Q: How can a binder cover a helical surface that mixes greasy side chains with glycines, which offer little but backbone, while accommodating the polar groups among them? That is the problem posed by the Rap1a immunity protein domain-containing protein from Rhodopseudomonas palustris.

Target sequence: MELIVTTNREILMRLYIALSLLGVFNFANPVLAGSEFTGNELLVACNSSDEMVKLVCRKYIAGIAQGMRIGISIAGKNGDCLPDQATETQLTRIAVKFMTEAPEHLHYPAAPIVALGLRSVFKCPTQ

Starting minibinder, 87 residues: QKKISIDPEILKEFIKNFLRDFISTGLFFGPDFNPEDAIEIAKDHLSDFAKLFGLDEKDVEKFVKDALKDFKNDPNAKKLAKLLKDH

Here is the predicted structure of the unmutated complex.
Amino acid sequence: MELIVTTNREILMRLYIALSLLGVFNFANPVLAGSEFTGNELLVACNSSDEMVKLVCRKYIAGIAQGMRIGISIAGKNGDCLPDQATETQLTRIAVKFMTEAPEHLHYPAAPIVALGLRSVFKCPTQ
Amino acid sequence: QKKISIDPEILKEFIKNFLRDFISTGLFFGPDFNPEDAIEIAKDHLSDFAKLFGLDEKDVEKFVKDALKDFKNDPNAKKLAKLLKDH
């Protein structure tokens, strides 16, 4: 048998099975649907040994950071919040550290947890 | 770089949910945030992401437009904004 796993269906199946064993939503739903995607699921993704799952973590965190930048810029609030030189890797390390060190928040949706972690480090305006 | 293929319906749903979270975060930090003003930045970010899954720029633009249309009625956007305000 030479079923070389180059299709996204097999990759999704492997990720789905792994997340189901951890008692989370269907993988297609927790990450892709976003409805019950909490800090718990995001942190598991960020610590995964699967390169595709870790990539989802990094791109999600970077995207939330871009939403923060745009909102802060449009509000006319400035300073050094979220410097343009902060790489996706740096932002990911910061968010993962926050989630790891503050597990009491992990049951909340992932986006506000990421935003909270980033604003606390970069002193982003809250209001 | 490894090519990754995914079912387009699953990728579409992920992009829509990502855009919801992106827009909600923008609105929290800047209440005058207009998602249409940010659409080019969202397209650029999603384009990089979609290339990892084999989608082209036309597909990404279509997904962005669909997600903006759906944004106003998404209750999860309200939950995210409330949580950010409470913390």

A: It takes matching shape as well as chemistry. All structures and binding outcomes here are computed, not measured.

Q: What does the first trial, Phe29→Tyr/Phe33→Glu/Leu84→Tyr, do to the binder?

A: It is predicted to impair binding. Originally, Phe29 in helix 1 lies against target Met68, Ile72 and Ala115, loop residue Phe33 covers target Ile70 and Ile74, and Leu84 in helix 4 meets target Pro112. The variant cannot be placed reliably. Added polarity may suit these greasy patches poorly, but no replacement is isolated.

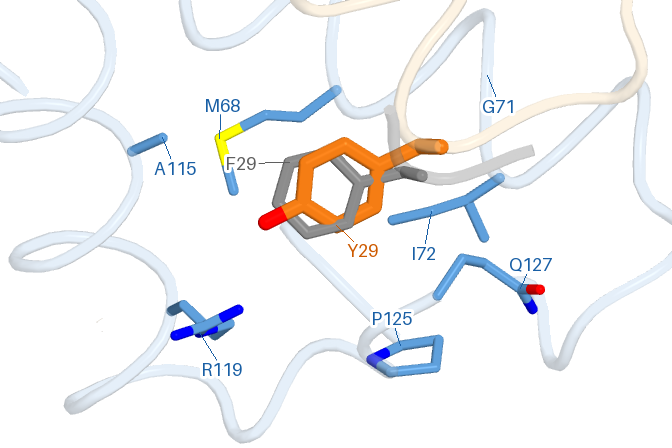
Phe29→Tyr, with the old side chain gray, the new one orange, and target residues including Met68, Ile72 and Ala115 blue. Throughout, dashed lines are the polar contacts of just the one model drawn; the text counts only contacts that most of the models share.

Q: And Thr25→Ala, in helix 1?

A: It comes out behind in the prediction. Threonine rests on target Ile64 and Met68. Alanine may leave a gap, though its placement is uncertain.

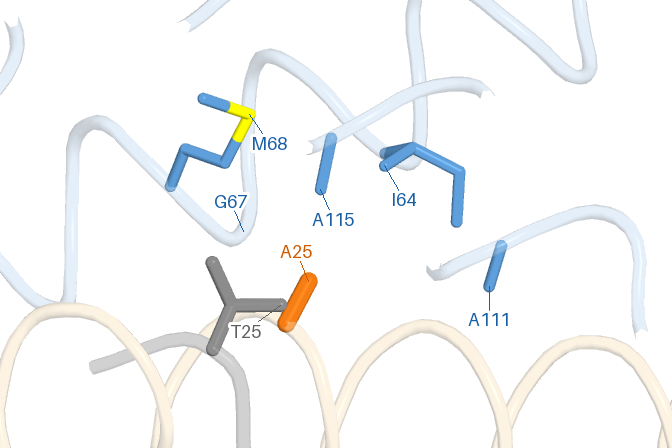
Thr25→Ala near target Ile64, Gly67 and Met68.

Q: What about Phe28→Leu, further along that helix?

A: The predicted effect is negative. Phenylalanine only grazes target Arg119 and Thr126, and the variant has no dependable pose, so the contacts explain little.

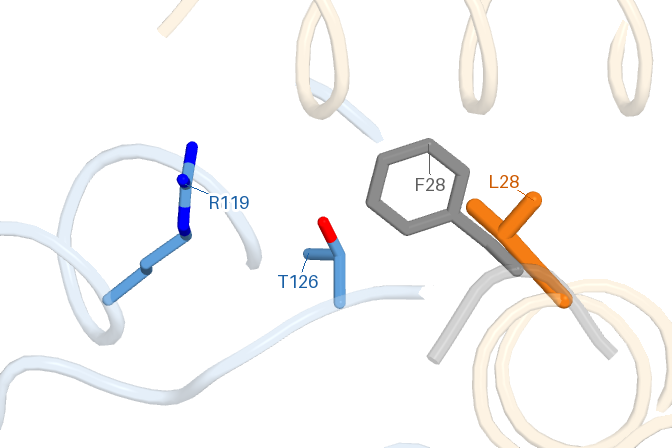
Phe28→Leu with target Arg119 and Thr126.

Q: How does Ser5→Asn/Asn17→Ile fare?

A: It is a better predicted binder and becomes the working design. Neither original residue has a lasting contact. Now loop residue Asn5 brushes target Asn8, while Ile17 in helix 1 settles against target Leu22 and Val24. The binder shifts, giving up some helix 4 contacts. Burying isoleucine plausibly helps, but the replacements cannot be credited separately.

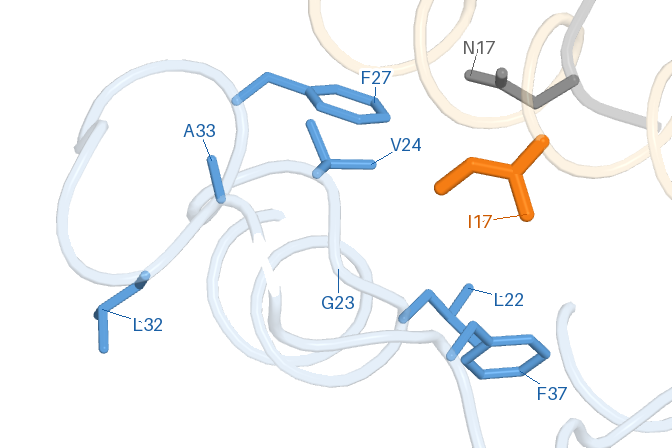
Asn17→Ile among target Leu22, Val24, Phe27 and Phe37.

Q: What happens with Gly30→Asp, in the loop after helix 1?

A: It is predicted to impair binding greatly. Glycine lightly touches target Gly71 and Ala75. There may be no room for a charged side chain, although no reliable pose confirms this.

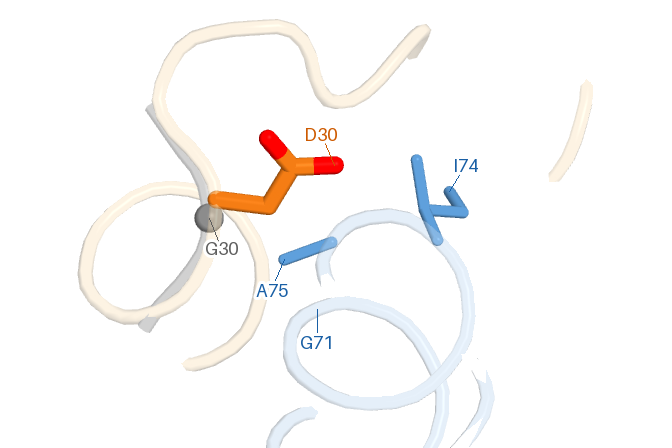
Gly30→Asp beside target Gly71, Ile74 and Ala75.

Q: And Asp21→Glu, in helix 1?

A: That falls far behind in the prediction. Aspartate hydrogen-bonds to target Tyr60 and sits against target Ala111, whereas the variant's placement is unresolved. Glutamate keeps the charge but is one carbon longer, suggesting that reach matters.

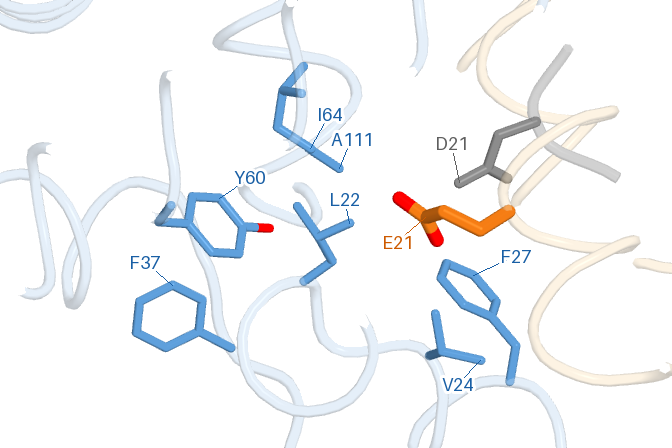
Asp21→Glu with target Tyr60, Ile64 and Ala111.

Q: What of Ile17→Thr/Phe18→Thr/Phe29→Trp, all in helix 1?

A: This is a much poorer predicted binder, with no trustworthy pose. The threonines offer less hydrophobic surface where Ile17 meets target Leu22 and Val24 and Phe18 covers target Gly63. Tryptophan may crowd the space around target Met68 and Ile72. Any of these could be responsible.

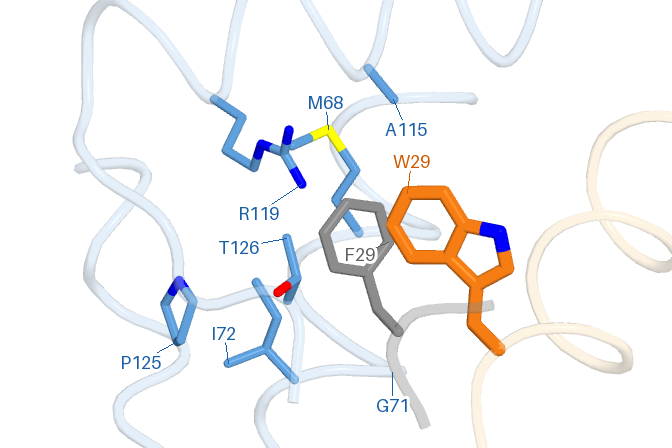
Phe29→Trp, overlaid on the earlier design's pose, near target Met68, Ile72 and Arg119.

Q: What does Leu80→Tyr do in helix 4?

A: It is predicted to improve binding greatly, and is carried forward. In the working design, leucine has no consistent contact, while tyrosine reaches target Ala111 and Pro112. Aromatic rings often fit well against proline, which may help seat the binder. Elsewhere, binder Leu84 regains target Pro112, and the backbones of binder Gly30 and His45 gain hydrogen bonds to target Gly71 and Lys59, respectively.

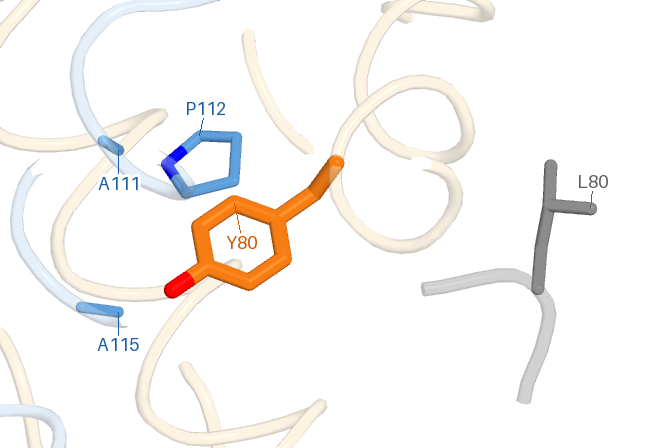
Leu80→Tyr, with the old binder overlaid on the new pose, beside target Ala111, Pro112 and Ala115.

Q: How about Pro31→Gly, in the loop after helix 1?

A: The predicted effect is strongly negative. Proline only skims target Gln127, and glycine holds no contact. Despite new packing elsewhere, the hydrogen bonds to target Gly71 and Lys59 disappear. Proline's rigidity probably helps shape the loop.

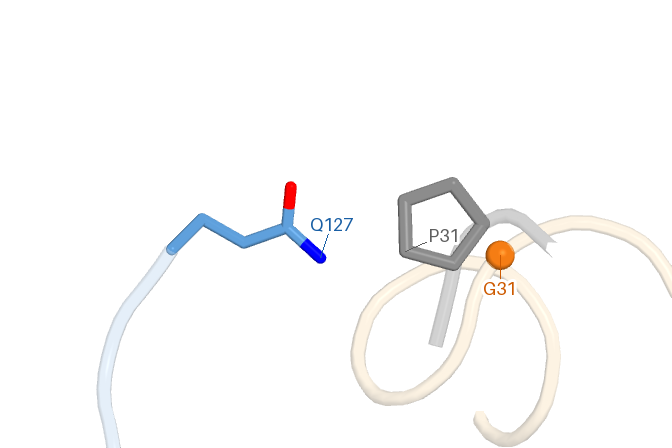
Pro31→Gly with target Gln127.

Q: And Ile41→His, in helix 2?

A: It is a poorer predicted binder. Either side chain touches target Ile70, but the more polar histidine is probably a worse partner for it. The backbones of binder Gly30 and His45 also lose their hydrogen bonds to the target.

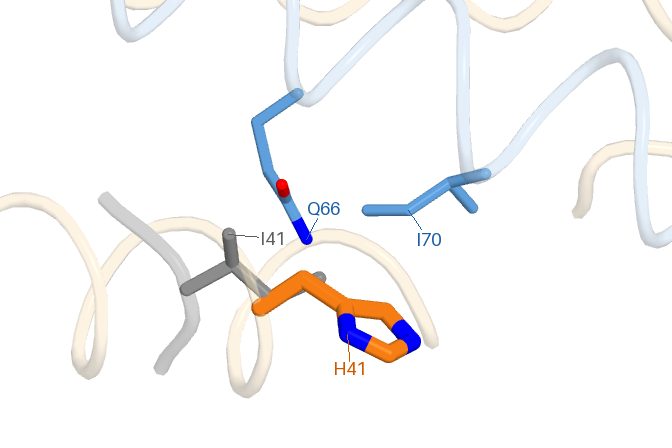
Ile41→His near target Gln66 and Ile70.

Q: What follows from Ile4→Tyr, in the opening loop?

A: The prediction puts it behind. Isoleucine brushes target Leu12, while tyrosine lies against target Met52. The same backbone hydrogen bonds are lost, which may outweigh the new packing.

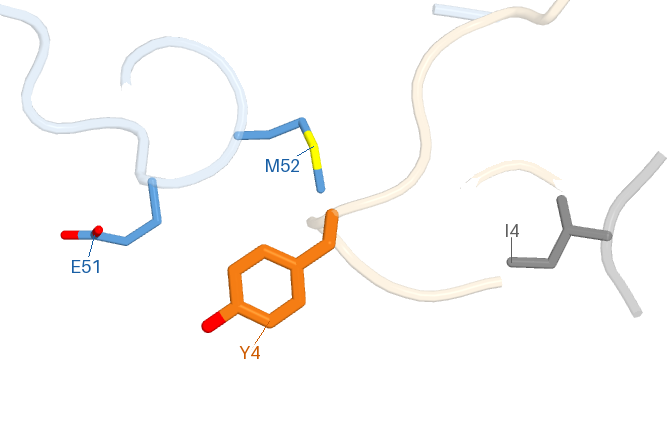
Ile4→Tyr, with the old binder superimposed on the new pose, near target Glu51 and Met52.

Q: How does Arg20→Ser in helix 1 turn out?

A: It is predicted to impair binding severely. Arginine has marginal contact with target Ser35 and Phe37, and serine has none that persists. Binder Phe29 loses target Arg119, and the hydrogen bond to target Gly71 goes. The local contacts alone do not explain so large an effect.

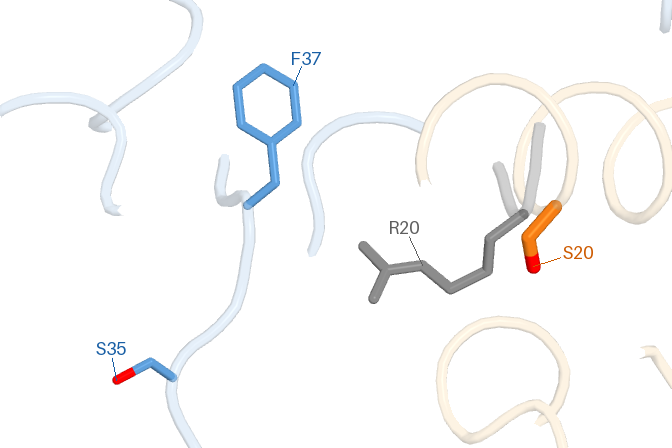
Arg20→Ser beside target Ser35 and Phe37.

Q: What about Lys3→Ser/Ile6→Met/Gly26→Ile?

A: This trial comes out ahead in the prediction, and all three replacements join the working design. In the opening loop, position 3 stays out of contact and position 6 lets go of target Leu12. In helix 1, Gly26 scarcely reaches target Gly67 and Gly71, whereas isoleucine nestles against target Gly67 and Ile70. Filling that space is a plausible explanation, though it is not tested alone.

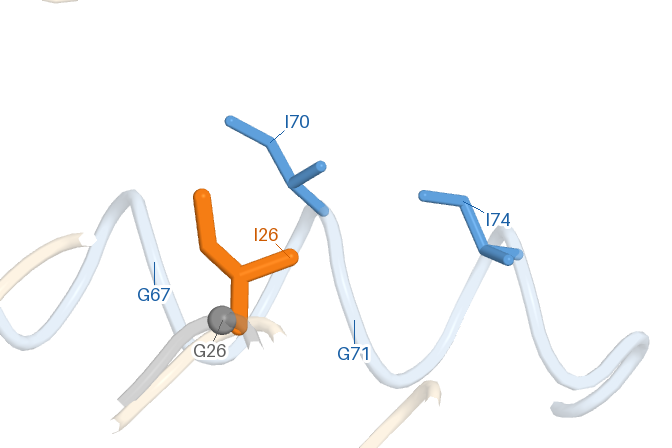
Gly26→Ile with target Gly67, Ile70, Gly71 and Ile74.

Q: And Leu83→Ile, in helix 4?

A: Its predicted effect is negative. Leucine spans target His105, Tyr108, Pro112, Ile113 and Leu116. Isoleucine keeps Tyr108 and Pro112 and adds Pro109, but misses the rest. Branching nearer the backbone seems to fit this patch less well.

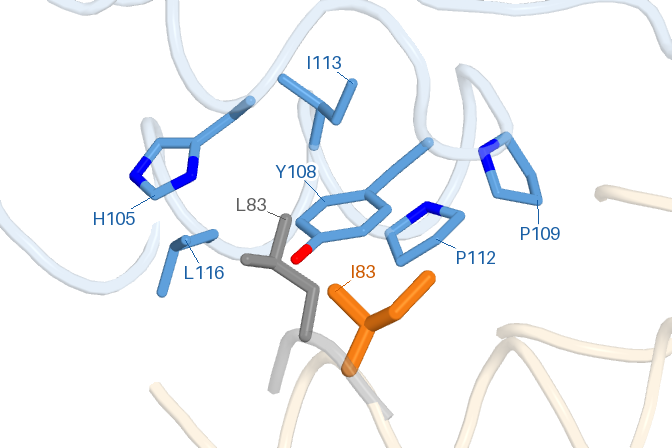
Leu83→Ile among target His105, Tyr108, Pro112 and Leu116.

Q: What does Ala81→Lys do in the same helix?

A: It makes a far poorer predicted binder. Neither residue steadily touches the target, yet binder Phe33 and Ile41 lose target Ile70, and Gly30 loses its hydrogen bond. The effect may be indirect, perhaps through the binder's own fold.

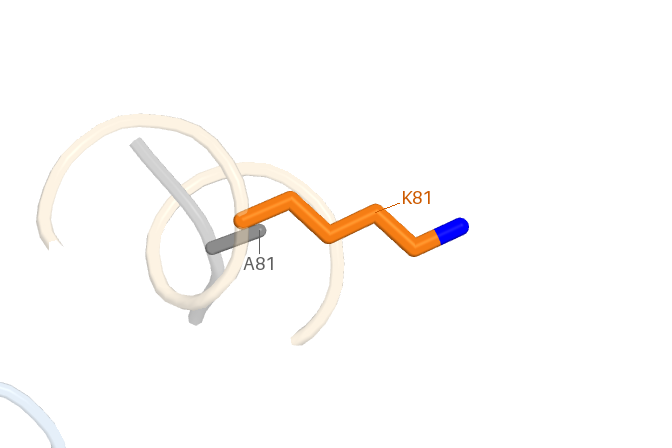
Ala81→Lys, with no target residue close enough to draw.

Q: How does Ile10→Leu/Phe18→Ile/Ile41→His fare?

A: It lands far behind in the prediction, and the binder shifts. In helix 1, position 10 loses target Tyr16, while position 18 keeps target Tyr60 but trades Gly63 for Lys59. Position 41 moves from target Ile70 to Ile74. Histidine there is unfavorable by itself in an earlier design, but its share of this loss is unknown.

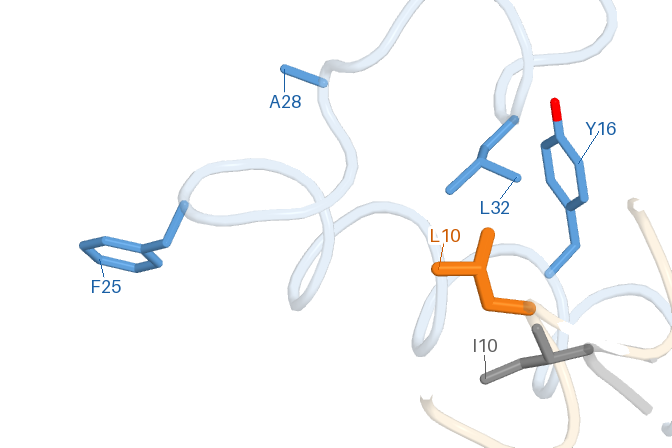
Ile10→Leu near target Tyr16, Phe25, Ala28 and Leu32.

Q: Which design is best overall?

A: The one carrying Lys3→Ser/Ser5→Asn/Ile6→Met/Asn17→Ile/Gly26→Ile/Leu80→Tyr. It is a far better predicted binder than the start, with a confidently modelled interface.

Final sequence: QKSINMDPEILKEFIKIFLRDFISTILFFGPDFNPEDAIEIAKDHLSDFAKLFGLDEKDVEKFVKDALKDFKNDPNAKKYAKLLKDH

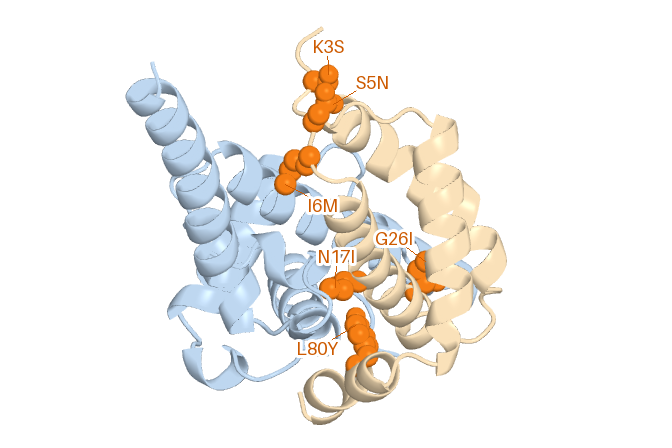
The whole final complex, with the target pale blue, the binder pale orange, and side chains that differ from the start as orange spheres.

Q: So what does this target want from a binder?

A: The predictions favor a largely hydrophobic face on helix 1. Binder Phe18, Phe22, Thr25, Ile26 and Phe29 cover the target helix bearing Gly63, Gly67 and Gly71, while Ile17 ends up against target Phe27 and Phe37. Within that face, the short acid Asp21 hydrogen-bonds to target Tyr60.

They also favor binder Gly30 and Pro31 in the loop, nonpolar Phe33 and Ile41 over target Ile70, and His45 bonded to the target backbone. On helix 4, they prefer tyrosine at 80 and leucine at 83, around target Pro112.

They argue against lengthening binder Asp21, trimming Thr25, adding polarity at 41, or altering the glycine and proline of that loop. Sparse contact does not make a position free to change: binder Arg20, Phe28 and Ala81 are all predicted to do better than the replacements tried.